Side chain swaps in a minibinder against a DUF922 protein

A tyrosine on a loop of the DUF922 domain-containing protein from Gelidibacter offers a binder both a ring to lean against and a hydroxyl for hydrogen bonding. This protein is our target, and a 67-residue minibinder starts out touching that tyrosine while pairing with one of the target's strands. Nothing here is measured in a laboratory: all structures and outcomes are computed.

The target sequence is: MISKLIFVLTLILSGPSINEDVLEWQENVQLKWSDFKGQPKDLGDIVAITSSGISFRFSIKENNHTVTGFDTQVKAHFYPKRSWVHKKKASDHILAHEQLHFDITELYVRKFKKEIIHLDISKNIKRDLNNTYERINKDMSAMQKTYDTETNYSRNVIAQSAWKKKIDDALTIYSDYKNINK

The starting binder is: MIEKRFRTGGDVYLVYEFIFFFAVNFALPPRASGISKKERKRIEKIKRDMQREYRLDLEEEFRKEAE

The two are predicted to dock like this:
Amino acid sequence: MISKLIFVLTLILSGPSINEDVLEWQENVQLKWSDFKGQPKDLGDIVAITSSGISFRFSIKENNHTVTGFDTQVKAHFYPKRSWVHKKKASDHILAHEQLHFDITELYVRKFKKEIIHLDISKNIKRDLNNTYERINKDMSAMQKTYDTETNYSRNVIAQSAWKKKIDDALTIYSDYKNINK
Amino acid sequence: MIEKRFRTGGDVYLVYEFIFFFAVNFALPPRASGISKKERKRIEKIKRDMQREYRLDLEEEFRKEAE
Repeated sequence: MISKLIFVLTLILSGPSINEDVLEWQENVQLKWSDFKGQPKDLGDIVAITSSGISFRFSIKENNHTVTGFDTQVKAHFYPKRSWVHKKKASDHILAHEQLHFDITELYVRKFKKEIIHLDISKNIKRDLNNTYERINKDMSAMQKTYDTETNYSRNVIAQSAWKKKIDDALTIYSDYKNINK
Repeated sequence: MIEKRFRTGGDVYLVYEFIFFFAVNFALPPRASGISKKERKRIEKIKRDMQREYRLDLEEEFRKEAE
């Protein structure tokens, strides 16, 4: 019974969700400027745009109107076609700034996975998953904004180095919640 | 959020797909001075507008795949 539920839910969550290529965050794999495949736009001083996000899929098993199980898939994705750079203005320092934005997205994937394991199988599981997702979104948005504010969008080199250490340490603290295939 | 239903025997599987928080983040060129309040507000407006546009576009793609 449990093995059958796990098998069916795993198959449902394994399929592709969109046609667009994505890069999943991977331990010890760094973004390269060649991954930024979008058409650069003239937005004044802006050198690069990183588009990333949390891919969240879940399934709920019901029997006779009773929730009997749920499963989730949570991943940090980078979107190459929605990310771009003005190559004449690019640098290793700016690439590191964009990588850290992606690292923050992974941190919040791990925080989300940690919160999910404490949810009860109940009639409210859909609401509870949605509420958890909304809190994670809010908190990630706040950290992403604080990162840019404190680093002045990469211009504060000392602050960026401090943020790099902070996020690396946080990822280590949440290492139990990384995706296993990485 | 996109919902799909499967029925197998007496079981019903409800599958939900989100696209999630979508962050668009910027880097600026080096400058000696910080950023003014006016410049910061302009950048944050561009960020919000792009995030909304990209999120809606991705949600549209997911909706098409569900059909």

Each trial swaps binder residues in the running best, and only predicted improvements are carried forward.

Trial 1 makes G10H/Y16I. The binder's loop residue G10 grazes target E62 to N64, while its strand residue Y16 pairs with the backbone of target F58 and rests against F58 and K126. The swaps leave predicted binding about the same. Both new residues make only light contact, suggesting that the ring at position 16 is dispensable.

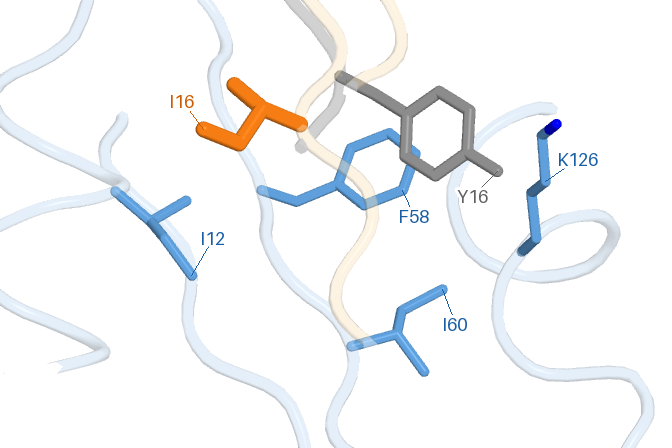
Y16I is shown with the old side chain in gray, the new one in orange and target I12, F58, I60 and K126 in blue. The close-ups each come from a single predicted structure, whose polar contacts are dashed; some don't hold up in repeat predictions, and the text doesn't count them.

Trial 2 makes A27S, where a strand alanine touches target I94. The variant is predicted to bind no differently. Serine hydrogen bonds to target E98, perhaps only repaying the cost of taking its hydroxyl out of water.

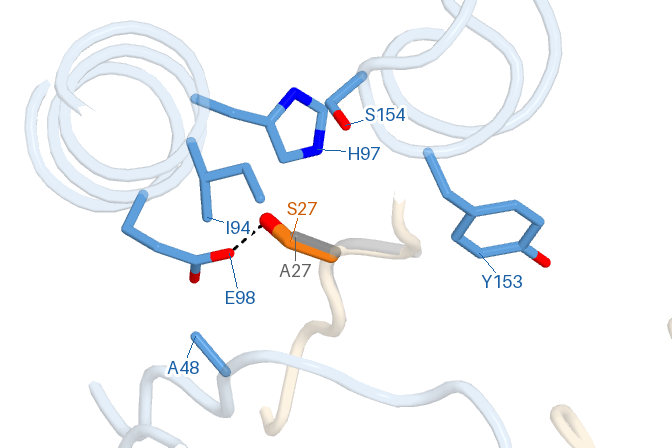
A27S is shown beside target I94, H97 and E98.

Trial 3 makes P29K, replacing a loop proline that lies against target D45. The computed effect on binding is an improvement, and the swap is kept. Lysine forms a salt bridge with target D45, and its backbone bonds to D45 and R155. Proline lacks an amide hydrogen, so freeing the backbone may matter more than adding charge.

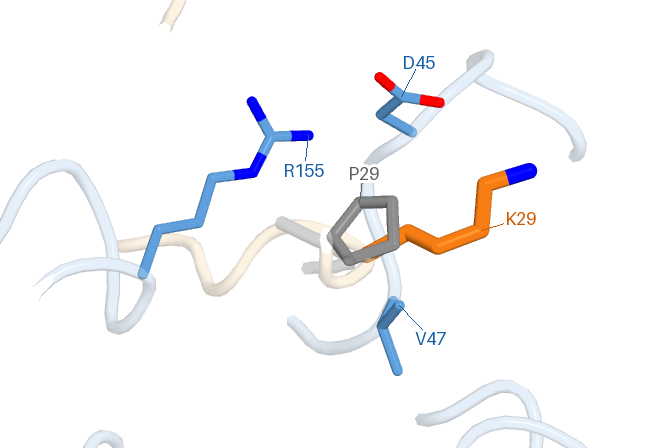
P29K is shown with target D45, V47 and R155.

Trial 4 makes F20I/F26Y. In the binder, loop residue F20 touches target I54 and S55, and strand residue F26 touches target I46 and I49. With these swaps, predicted affinity slips. Isoleucine gains backbone pairing with target I54 and tyrosine reaches target Y153, so the new contacts do not explain the decline.

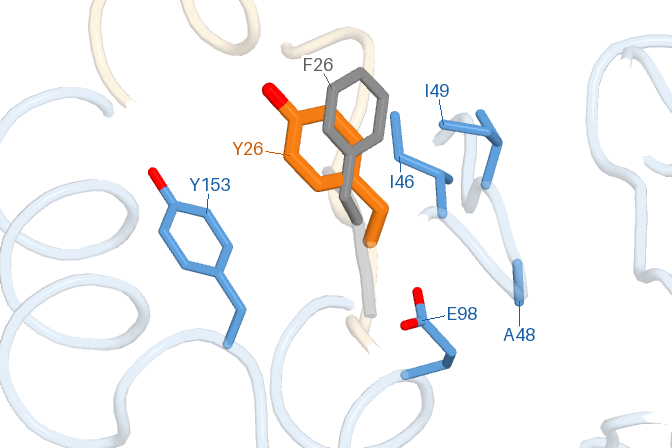
F26Y is shown among target I46, I49 and Y153.

Trial 5 makes F20P/F26L/M50Y, changing the same phenylalanines and a helix methionine that rests on target I49. The model estimates a large boost in binding, and all three swaps are kept. Proline meets target I18, leucine fits against target I46, I49 and Y153, and tyrosine adds a hydrogen bond to target W84. Proline may stiffen the loop while leucine suits the hydrophobic patch, but their contributions cannot be separated.

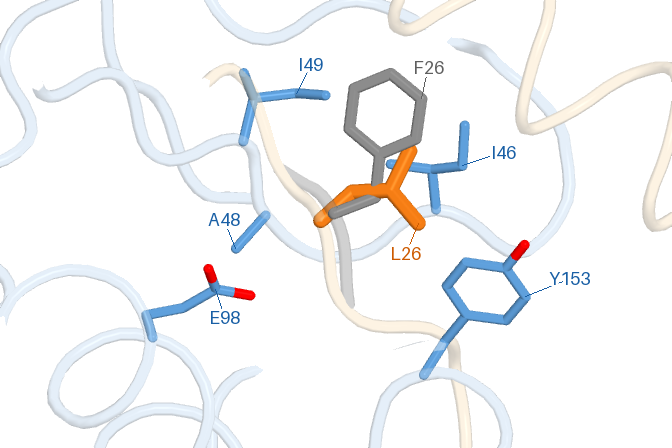
F26L is shown among target I46, I49 and Y153.

Trial 6 makes F18N/L28A/Y54H. On the binder's strands, F18 lies among target F56, F58, N130 and Y133, and L28 among target D45, I46, Y153 and R155; on its helix, Y54 bonds to the backbone of target R82. In the prediction, the change seems to hurt badly. Asparagine loses target F58 and N130, alanine keeps its packing only with target D45, and histidine still bonds to target R82, though not to its backbone. Lost hydrophobic burial is a plausible cause.

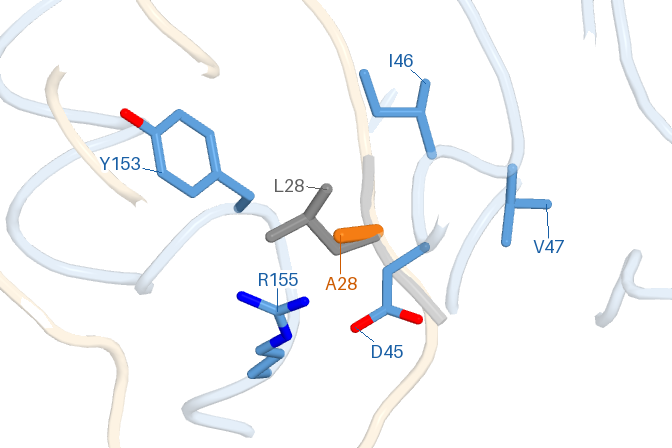
L28A is shown with target D45, I46, Y153 and R155.

Trial 7 makes F18M/Y50L/E61Q. Binder F18 occupies that aromatic patch, Y50 touches target I49 and W84, and helix residue E61 sits near the like charge of target E20. The swaps do not appreciably change predicted binding. Methionine keeps the aromatic neighbours, leucine loses the bond to target W84, and glutamine bonds to the backbone of target N19. Unless effects cancel, the W84 bond appears inessential.

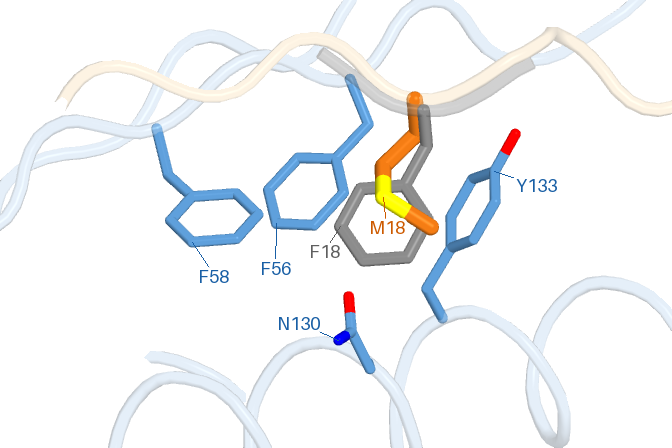
F18M is shown against target F56, F58 and Y133.

Trial 8 makes A27K/E61K. Binder A27 is tucked against target I94 and H97, and binder E61 is still near target E20. The variant is predicted to bind far worse. The new K27 reaches target S154, while K61 forms a salt bridge with target E20 but approaches positive R82. Crowding at position 27 or the new repulsion could be responsible.

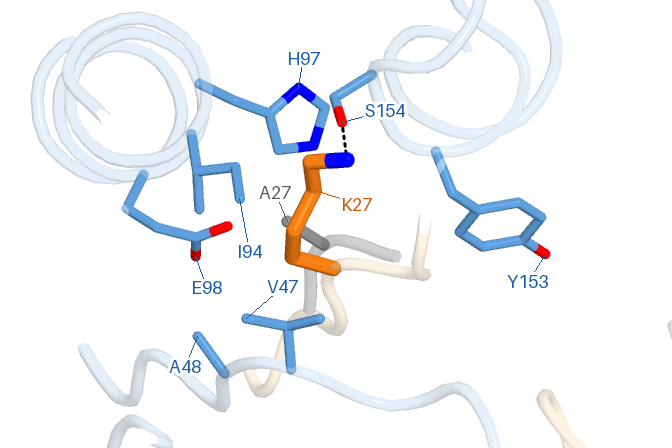
A27K is shown with target I94, H97 and S154.

Trial 9 makes V24T, at a strand valine that only brushes target I49, T50 and S51. Relative to the running best, the computed effect is reduced binding. Threonine brushes the same residues, so the contacts offer no explanation, though its hydroxyl may be costly to bury.

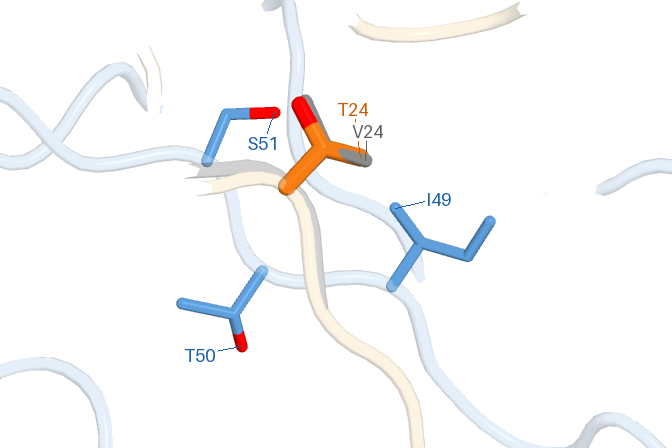
V24T is shown alongside target I49, T50 and S51.

Trial 10 makes Y16E/K29V/L58A. Binder Y16 touches target F58, I60 and K126, K29 touches target D45, and helix residue L58 touches target I18. With these swaps, modelled affinity is preserved. Glutamate forms a salt bridge with target K126, and alanine scarcely reaches target I18. Valine keeps the backbone bonds and packing at position 29, supporting the idea that charge is secondary there.

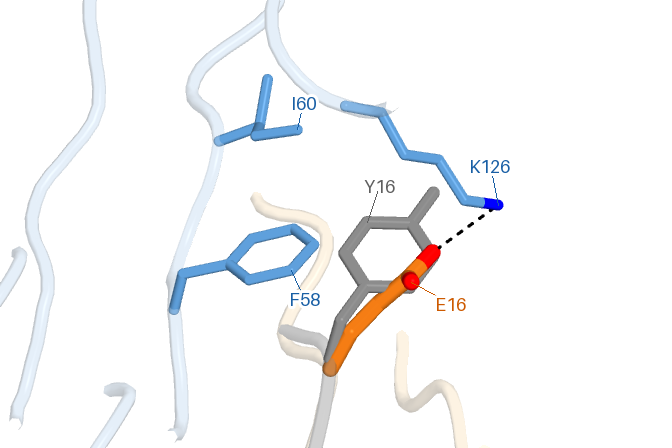
Y16E is shown with target F58, I60 and K126.

Trial 11 makes M1W/Y13F/E44K. The binder's terminal M1 touches target F58, its strand residue Y13 lies against target I6, F7, T10 and K61, and its helix residue E44 hydrogen bonds to target Y153, the loop tyrosine. The model estimates diminished binding. Tryptophan meets target K126, phenylalanine keeps the old neighbours, and lysine finds no lasting partner. The lost bond to target Y153 is a likely cause, though it is not tested alone.

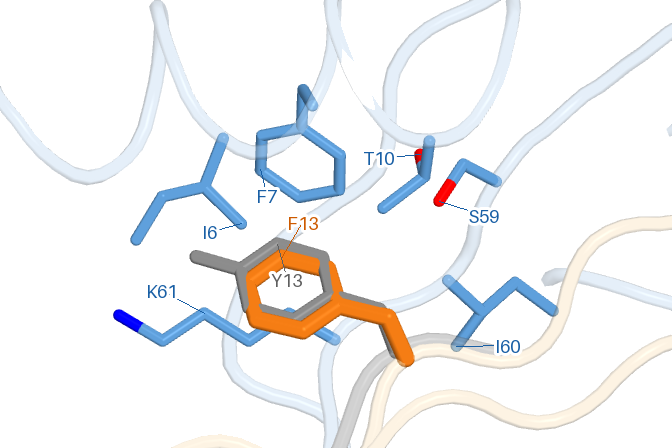
Y13F is shown beside target I6, F7, T10 and K61.

Trial 12 makes Y54L, replacing the helix tyrosine that leans on target R82 and bonds to its backbone. The change seems to hurt predicted binding. Leucine still touches R82, but its side chain cannot hydrogen bond, which probably accounts for the loss.

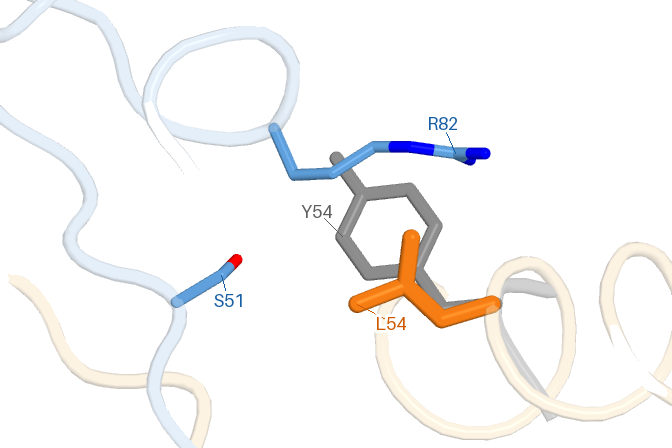
Y54L is shown with target S51 and R82.

Trial 13 makes F18L/F22I. Binder F18 sits in the aromatic patch, and loop residue F22 touches target Y79 and R82. The pair is predicted to help binding and is kept. Leucine retains target F56, F58 and Y133, while isoleucine adds target S51. The smaller side chains may settle more easily, but neither can be credited alone.

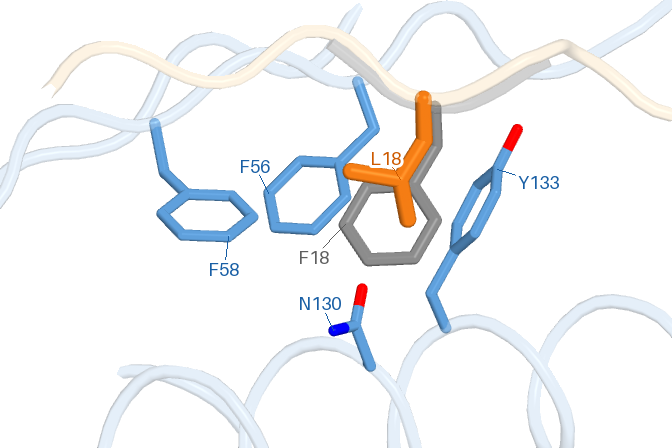
F18L is shown against target F56, F58 and Y133.

Trial 14 makes K29S/F62P. Binder K29 rests on target D45, and helix residue F62 on target S17 and I18. The variant is expected to bind worse. Serine keeps the backbone bonds but loses the packing, and proline makes no stable contact. Either loss could matter, and proline may also disturb the helix.

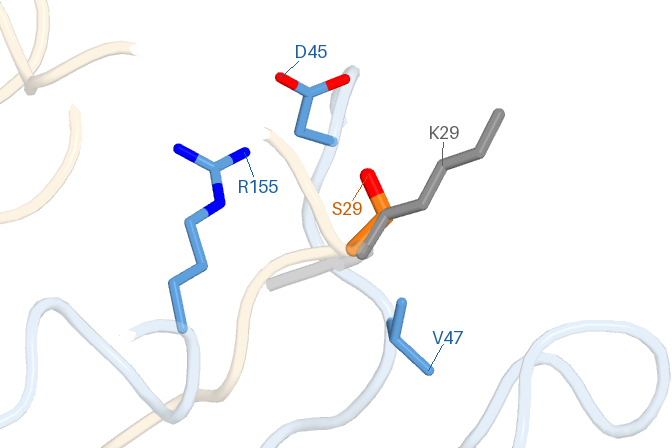
K29S is shown with target D45, V47 and R155.

Trial 15 makes L18I, at the strand leucine facing target F56, F58 and Y133. What this does to computed binding is essentially nothing. Isoleucine makes the same contacts, suggesting that the patch accepts several hydrophobic shapes.

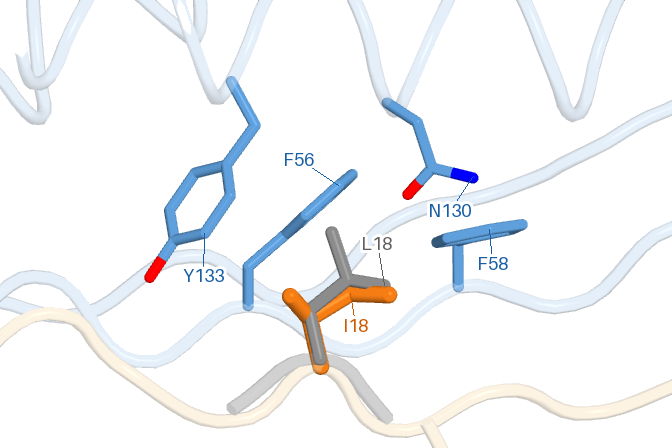
L18I is shown against target F56, F58 and Y133.

Trial 16 makes A23Q, where a strand alanine pairs with the backbone of target S52. With this swap, predicted affinity holds steady. Glutamine keeps the pairing and reaches target M140 and S141, contacts that apparently add little.

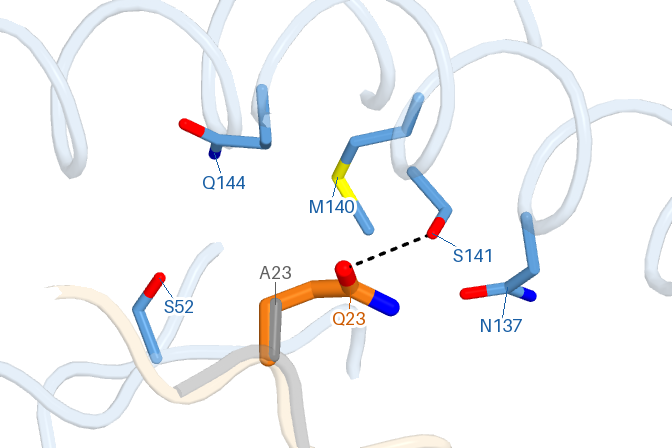
A23Q is shown with target S52, M140 and S141.

Trial 17 makes Y16N/A27S. Binder Y16 touches target F58, I60 and K126, and binder A27 touches target H97. The model estimates no real change in binding. Asparagine retains only target F58, and serine again bonds to target E98, consistent with the tolerance seen earlier for such swaps.

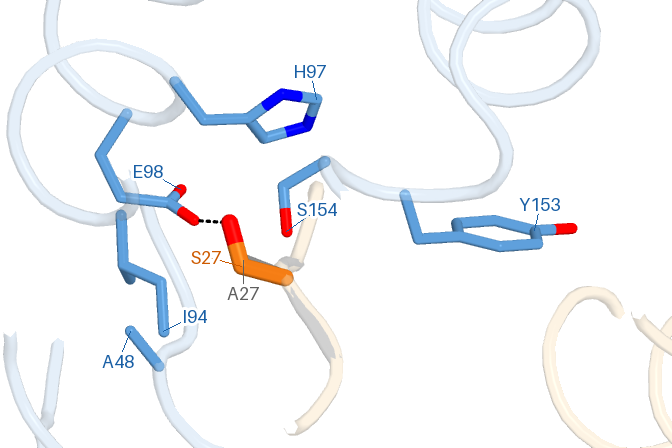
A27S is shown beside target I94, H97 and E98.

The overall best comes from trial 13 and carries F18L/P29K together with F20P/F22I/F26L/M50Y. It is predicted to bind far better than the start, with a confidently modelled interface.

Its sequence is: MIEKRFRTGGDVYLVYELIPFIAVNLALKPRASGISKKERKRIEKIKRDYQREYRLDLEEEFRKEAE

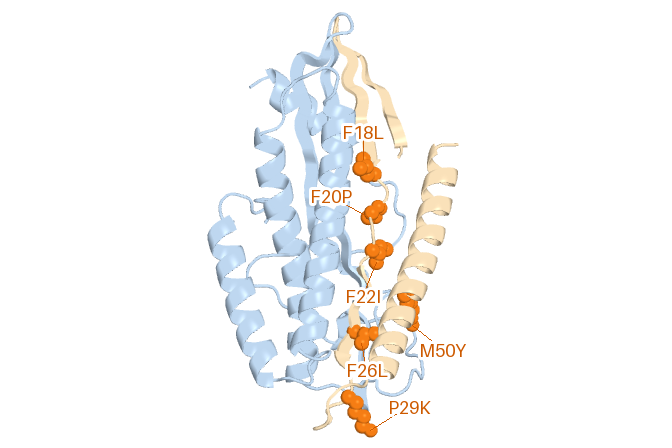
The final complex is shown with the target in pale blue, the binder in pale orange and side chains that differ from the start as orange spheres.

For this target, the predictions favor a binder whose strands pair with the target's backbone: binder positions 12 to 18 along target F56 to E62, and binder positions 23 to 27 along target V47 to S52. They favor a hydrophobic side chain at binder position 18 against target F56, F58 and Y133, valine at position 24, and leucines at positions 26 and 28 against target I46 and Y153. Proline at position 20 and isoleucine at 22 suit the connecting loop, although these, like the leucines, are judged only from combined swaps.

Elsewhere on the binder, they favor a small residue at position 27 and a residue at 29 that both offers a backbone amide and lies against target D45. On the helix, they favor tyrosine at 54 for the backbone of target R82, and probably glutamate at 44 for target Y153. Positions 16 and 23 appear permissive. The predictions argue against threonine at 24 and leucine at 54 and, less certainly because other swaps came with them, against a polar residue at 18, lysine at 27, 44 or 61, very short side chains at 28 or 29, and proline within the helix.